# Antibody Fv designs against an AlpA family transcriptional regulator from Bradyrhizobium

Target sequence: MSEVLYLKSAQVRARYGGASDMWIVRRMRDDGFPEPVYFGAQRFWRERDLVTWEKQQIKSPKERPARDMRRVRAAKKVVRA

Starting Fv: VH: QVQLQESGPGLVAPSQSLSITCTVSGFELSLYFVNWVRQPPGKGLEWLGMIRGSGSITYNSALKSRLSISKDNSKSQVFLKMNSLHTDDTARYYCARGNPRNMKYWGQGTTVTVSS VL: DIVLTQSPASLSASVGETVTITCRASGNINNNLAWYQQKQGKSPQLLVYYANELEDGVPSRFSGSGSGTQYSLKINSLQPDDFGSYYCQHTLSPFTFGGGTKLEIK

The two are predicted to dock like this:
């Protein structure tokens, strides 16, 4: 049985090396960053969706080699708190 | 709830242009990708292109010279235009939203027949 | 651009059988592959993403597998509702679909 781990925005930003909310917005706009799930008014991300997205960014030959890819590579330290 | 609905001309003559509108609800076009896909009668799915939340576009390379995708975020509409129509362009045309890159949400599609 | 070759192009099977549909990529796609089901007269529906992740609400009798250039969709214990067409798709831009597999229930 797999557990579904949900991360708040602050945890997602920390996962990506202290990224900003705007960094998340840009990833959604251009790079297919996962859509949040809402519980009440708060938004959460499924960790498995973040992991899948990370694998797609690191292995994609068509992705821009920007500083954003450095943050994705740093996020490979997945935490299951 | 996420919804997409295509609206197109139905019947179009060869050599003319096709214009289809995808009207969306339940999400911000400024944040999500929208794809165009077509399916000729009795045949498979063909990806035509996509427009990203930022407005940047990628086209199917084989059709790029005839295709134009655009959107109006404030009206929640995405537009497909195809020039120089042939009878082979007869198909059901879909718009679909990606998340992350999978096409999870699809419109019902609109049939376009290219015939004189 | 990546070319996806699906096989078989069509397949007949009985309720209760297990079937496997394959998708071969022209180059390594690193599990960036989705599977869709399309029933007659309906829009496609996502079944599997990232080669082996089941979309929410999809019955567990569906499963995806594979790596590199070779991928499969397996359907255990076919139900009458499973007949239709199945498509694989490379999920990195530019996107491409396989040619499809039509599954007919005897």
């Amino acid at each position: 049985m797999s557990e579904v781990l949900y991360l708040k925005s602050a945890q997602v930003r920390a996962r990506y090396g202290g990224a900003s909310d705007m960094w998340i917005v840009r990833r959604m706009r251009d790079d297919g960053f996962p859509e949040p799930v809402y519980f009440g008014a708060q938004r959460f991300w499924r960790e498995r969706d973040l992991v899948t997205w990370e694998k797609q960014q690191i292995k994609s030959p068509k992705e821009r080699p920007a500083r954003d890819m450095r943050r994705v590579r740093a996020a490979k330290k997945v935490v299951r708190a | 709830q996420v919804q997409l609905q295509e609206s197109g001309p139905g019947l179009v003559a060869p050599s003319q242009s096709l214009s289809i509108t995808c009207t969306v609800s339940g999400f911000e076009l400024s944040l999500y990708f929208v794809n165009w896909v077509r399916q000729p009668p009795g045949k498979g799915l063909e990806w035509l292109g996509m427009i990203r939340g930022s407005g940047s576009i990628t086209y199917n390379s084989a059709l790029k010279s005839r295709l134009s995708i655009s959107k109006d975020n404030s009206k929640s509409q995405v537009f497909l235009k195809m020039n120089s129509l042939h009878t082979d362009d007869t198909a059901r045309y879909y718009c679909a939203r990606g998340n992350p890159r999978n096409m999870k949400y699809w419109g019902q599609g609109t049939t376009v027949t290219v015939s004189s | 651009d990546i070319v996806l070759t699906q096989s078989p192009a069509s397949l007949s099977a009985s309720v209760g059988e297990t079937v496997t549909i394959t998708c071969r990529a022209s180059g390594n796609i690193n599990n960036n592959l989705a599977w869709y089901q399309q029933k007659q007269g309906k829009s496609p529906q996502l079944l599997v993403y990232y080669a082996n992740e089941l979309e929410d609400g999809v019955p567990s009798r569906f499963s995806g597998s594979g790596s590199g250039t070779q991928y499969s969709l397996k359907i255990n214990s076919l139900q009458p509702d499973d007949f239709g067409s199945y498509y694989c798709q490379h999920t990195l831009s530019p996107f491409t679909f396989g040619g499809g597999t039509k599954l007919e229930i005897k």

The starting heavy chain met target M28 through D31, at a helix end, and loop residues G32 and E35. The light chain reached target R46 on a strand and T52, K55, Q56 and K59 on another helix. Binder residues are labeled heavy or light, numbered sequentially along each chain.

All structures were computed, and every verdict on binding is a prediction from a modeled interface, not a measurement. Each trial was compared with the parent sequence, the best design up to that point.

## Trial 1: heavy R52→W/R101→L

Heavy R52 (CDR-H2) lay against target D30, while heavy R101 (CDR-H3) hydrogen-bonded to the target D31 backbone and formed a salt bridge with target E63. The variant was predicted to bind far worse and could not be placed reliably. Removing positive charge near acidic residues may have hurt, as may tryptophan's bulk.

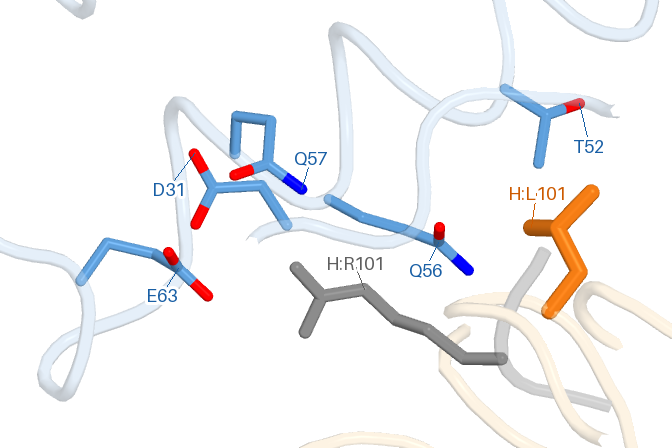
Heavy R101→L, overlaid on the parent pose near target D31, Q56 and E63, with the old side chain gray, the new one orange and target residues blue. Throughout, dashed lines are the polar contacts of just the one model drawn; the discussion ignores those that don't recur across predictions.

## Trial 2: heavy L31→K/R101→K

Heavy L31 (CDR-H1) grazed target V25, M28 and R29, and heavy R101 engaged target D31 and E63. Predicted affinity decreased, and the binding mode became uncertain. Keeping the charge at heavy 101 was not enough, perhaps because the other lysine sat poorly near target R29.

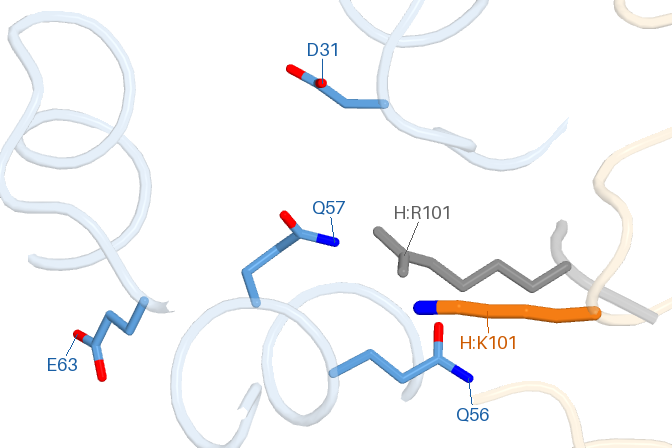
Heavy R101→K near target D31, Q56, Q57 and E63.

## Trial 3: heavy F33→G/R52→D

Heavy F33 (CDR-H1) covered target D30, D31 and G32, with heavy R52 also against D30. This pair ranked far lower and yielded no dependable pose. Glycine removed a packing surface and aspartate probably repelled target D30; either could have been responsible.

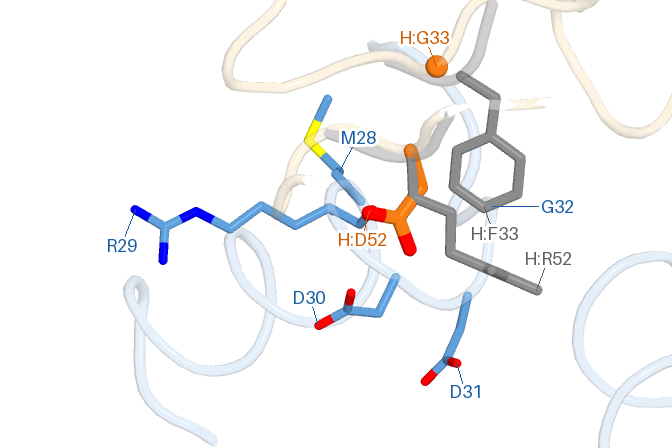
Heavy F33→G/R52→D, overlaid on the parent pose beside target M28 through G32.

## Trial 4: heavy G53→L/R101→H/light Y49→H

Heavy G53 (CDR-H2) shared a backbone hydrogen bond with target R29, heavy R101 held target D31 and E63, and framework residue light Y49 brushed target D49. The result was a much poorer predicted binder, with no settled placement. Leucine may have crowded the close backbone approach, though the histidines could also have contributed.

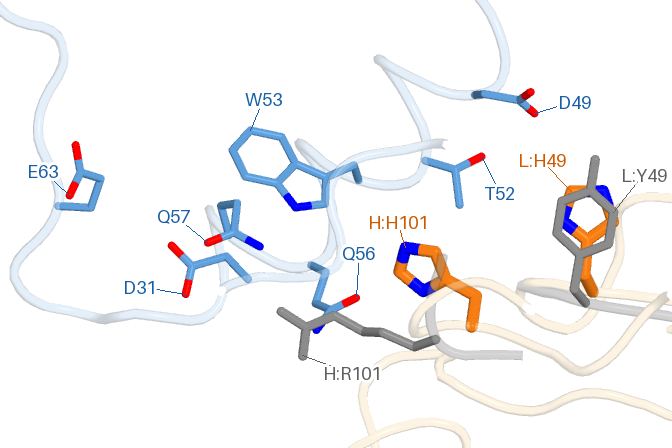
Heavy R101→H/light Y49→H near target D31, D49, W53 and E63.

## Trial 5: heavy L31→I/R97→G

Heavy L31 lightly touched target V25, M28 and R29, and heavy R97 (CDR-H3) formed a salt bridge with target E35. The variant badly underperformed in silico, and its pose was unresolved. Losing that charge pair seemed a likelier cause than the conservative isoleucine change.

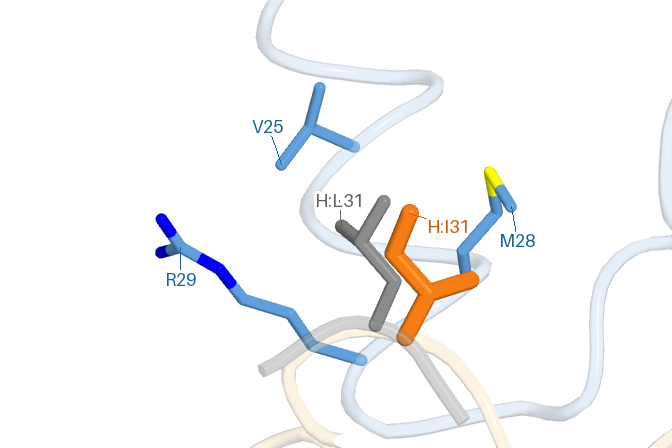
Heavy L31→I, overlaid on the parent pose beside target V25, M28 and R29.

## Trial 6: heavy F33→V/N99→S

Heavy F33 rested on target D30 through G32, and heavy N99 (CDR-H3) hydrogen-bonded to the target E35 backbone. Predicted affinity fell sharply, with no trustworthy pose. Both replacements were smaller and may have fallen short of their partners.

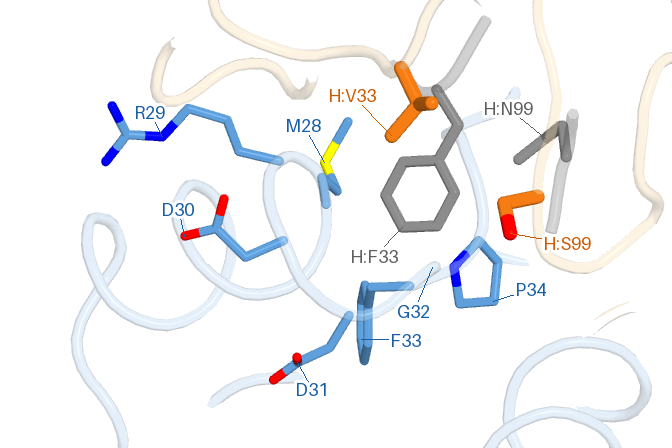
Heavy F33→V/N99→S beside target M28 through P34.

## Trial 7: heavy R52→K/N99→D

Heavy R52 contacted target D30, and heavy N99 bonded to the target E35 backbone. The variant was a better predicted binder and became the parent sequence.

Heavy K52 kept the packing and added a hydrogen bond to the target D30 backbone. Heavy D99 brought a negative charge close to target E35, normally a liability. Lysine therefore looked the likelier source of the gain, although neither change was tested alone.

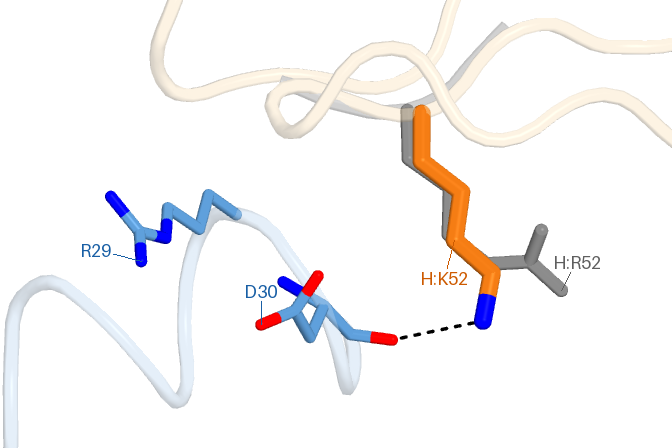
Heavy R52→K beside target R29 and D30.

## Trial 8: heavy S56→K/P100→L

Heavy S56 (CDR-H2) had no stable partner, while heavy P100 (CDR-H3) sat against target G32. Predicted affinity increased, and both changes were carried forward.

Heavy K56 formed a salt bridge with target D30. Heavy L100 nestled against target P34, D49 and W53, with a backbone hydrogen bond to target Q56. Elsewhere, heavy L31 settled onto target M28 and light E53 paired with target R48. Leucine plausibly suited the nonpolar proline and tryptophan rings, while lysine complemented the acidic helix end.

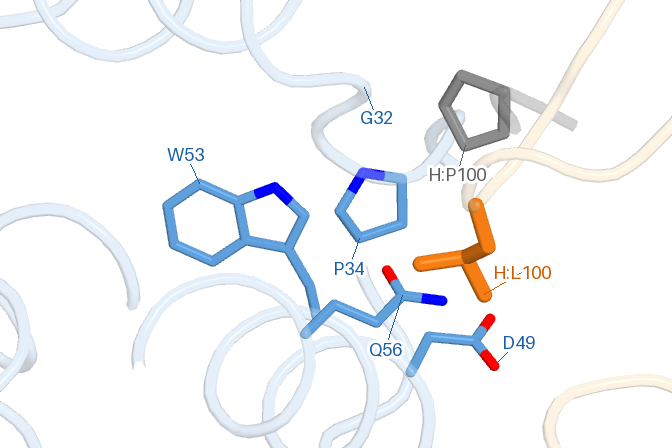
Heavy P100→L near target G32, P34, D49, W53 and Q56, with the old binder overlaid on the new pose.

## Trial 9: heavy Y32→Q/G53→A/Y105→S

Heavy Y32 (CDR-H1) lay across target M28 and E35, heavy G53 bonded to the target R29 backbone, and heavy Y105 (CDR-H3) skimmed target E35. This combination was predicted to bind much worse.

Heavy Q32 hydrogen-bonded to target E35 but gave up M28, and heavy S105 made no lasting contact. Heavy A53 kept the backbone bond and pressed against target R29. Heavy F33 lost target D31, and heavy L100 lost target P34. The added contacts apparently could not replace the lost aromatic and nonpolar packing.

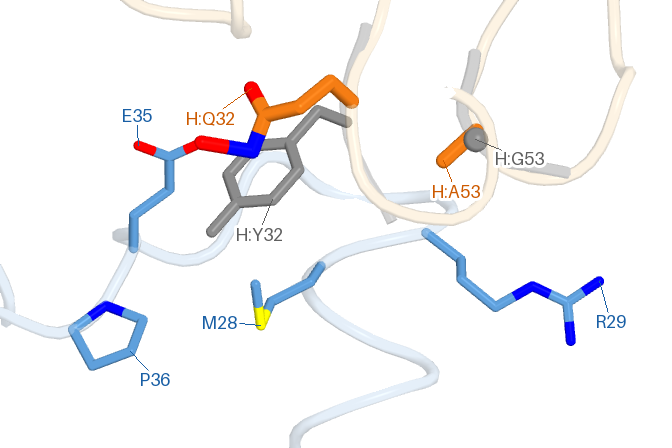
Heavy Y32→Q/G53→A near target M28, R29, E35 and P36.

## Trial 10: heavy F33→H/K56→P

Heavy F33 spanned target D30 through G32, and heavy K56 paired with target D30. The variant ranked far below the parent sequence.

Heavy H33 reached only target D30, and heavy P56 had no steady partner. The pose shifted, costing light-chain contacts with target R48, D49 and K59. The smaller, more polar ring or proline's backbone constraint may have unseated the Fv.

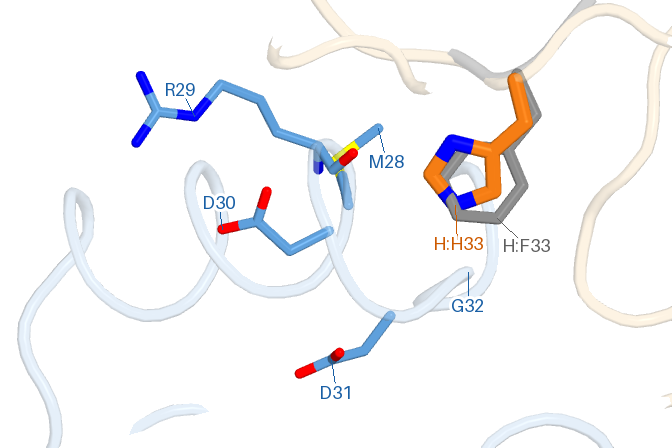
Heavy F33→H beside target M28 through G32.

## Trial 11: heavy L31→I/G53→D/light Y49→H

Heavy L31 leaned on target M28, heavy G53 bonded to the target R29 backbone, and light Y49 by now hydrogen-bonded to target R46 and D49. Predicted affinity dropped steeply, and no reliable pose emerged. Aspartate may have been crowded or repelled near target D30, and histidine may have been too short to keep tyrosine's bonds.

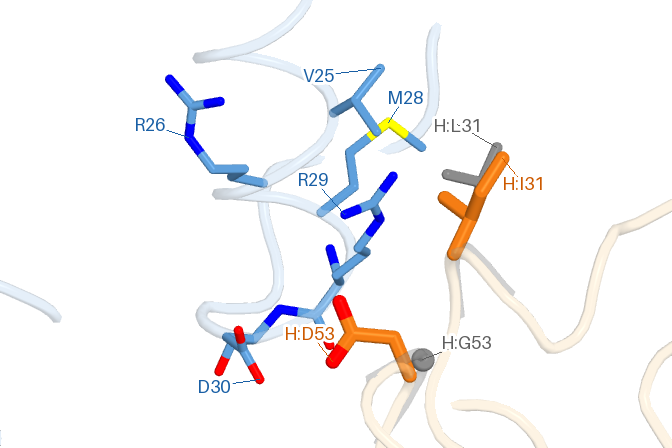
Heavy L31→I/G53→D, overlaid on the parent pose near target V25, M28, R29 and D30.

## Trial 12: heavy G98→A/R101→L/light E53→L

Heavy G98 (CDR-H3) had no steady contact, and heavy R101 now only grazed target Q56 and E63. Light E53 (CDR-L2) lay against target R48 in a salt bridge. The variant outperformed the parent sequence in silico and replaced it.

Heavy A98 remained without a partner, and heavy L101 just brushed target G32 and Q56. Light L53 kept the packing on target R48, and light L54 gained a backbone hydrogen bond to it. However, the light 53 and heavy K56 salt bridges disappeared, and heavy D99 neared the like charge of target D49. The contacts did not clearly explain the gain. Unlike in trial 1, heavy R101 was already loosely engaged, which may have made it dispensable.

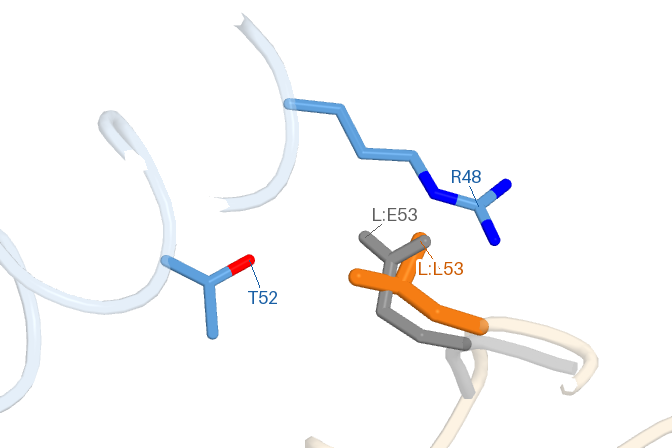
Light E53→L beside target R48 and T52.

## Trial 13: light N52→D/L92→Y

Neither light N52 (CDR-L2) nor light L92 (CDR-L3) steadily touched the target. Predicted affinity was essentially unchanged, so the parent sequence stayed. Light D52 found no partner, and light Y92 only skimmed target K59 and S60, probably too peripheral to matter.

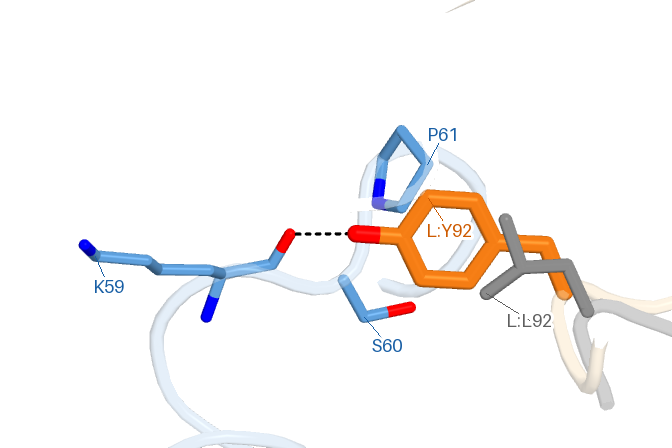
Light L92→Y near target K59, S60 and P61.

## Trial 14: heavy S30→T/M103→P

Heavy S30 (CDR-H1) brushed target R29, and heavy M103 (CDR-H3) had no stable contact. The variant ranked about level and was not kept. The new residues were similarly uninvolved. Heavy S54 lost its hydrogen bond to target D30 and light L53 its packing on target R48, apparently at little cost.

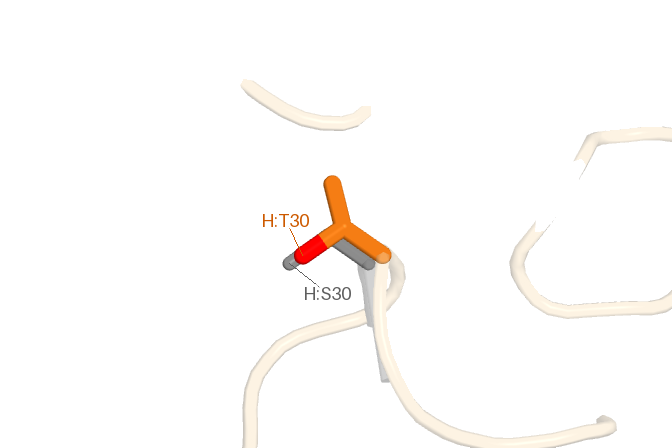
Heavy S30→T, with no target residue close enough to draw.

## Trial 15: heavy S30→T/light L92→Y

Heavy S30 grazed target R29, while light L92 lacked a partner. This pairing was predicted to bind about as well as the parent sequence, which was retained. Heavy T30 still only grazed target R29. Light Y92 hydrogen-bonded to the target K59 backbone, a gain perhaps offset by losing the bond from heavy S54 to target D30.

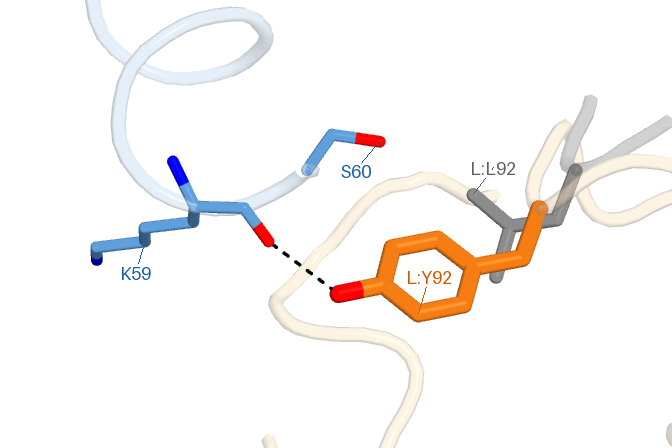
Light L92→Y beside target K59 and S60.

## The final design and what the target favored

The best design came from trial 12 and carried heavy R52→K/S56→K/G98→A/N99→D/P100→L/R101→L/light E53→L. It was a far better predicted binder than the start, with a confidently modeled interface.

Final Fv: VH: QVQLQESGPGLVAPSQSLSITCTVSGFELSLYFVNWVRQPPGKGLEWLGMIKGSGKITYNSALKSRLSISKDNSKSQVFLKMNSLHTDDTARYYCARADLLNMKYWGQGTTVTVSS VL: DIVLTQSPASLSASVGETVTITCRASGNINNNLAWYQQKQGKSPQLLVYYANLLEDGVPSRFSGSGSGTQYSLKINSLQPDDFGSYYCQHTLSPFTFGGGTKLEIK

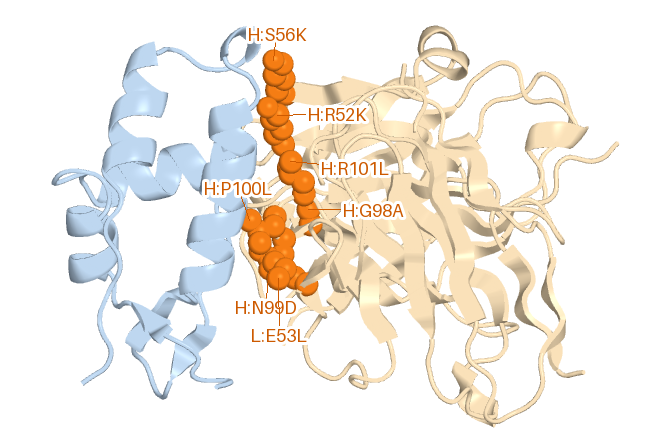
The final complex, with the target pale blue, the binder pale orange and side chains differing from the start as orange spheres.

Because changes were always tested in groups, individual preferences remained inferences. Along target M28 through G32, the predictions favored packing by heavy L31, Y32 and F33, and lysine at heavy 52 against target D30. They also favored glycine at heavy 53, which joined heavy S54 in bonding to the target R29 backbone.

At target E35, they favored positive and hydrogen-bonding partners: heavy R97, K104 and Y105. Heavy D99 was tolerated there despite its charge. The patch formed by target P34, D49, T52 and W53 suited a nonpolar side chain, leucine at heavy 100.

On the light chain, Y49 hydrogen-bonded to target R48 and D49, and Y50 covered target T52, K55 and Q56. Light L53 and the light L54 backbone held target R48, while light D56 paired with target R46.

The predictions argued against shrinking heavy Y32 or F33, enlarging heavy G53, putting tryptophan or aspartate at heavy 52, removing heavy R97 or replacing light Y49 with histidine. Changes tried at heavy 30 and 103 and light 52 and 92 made little predicted difference.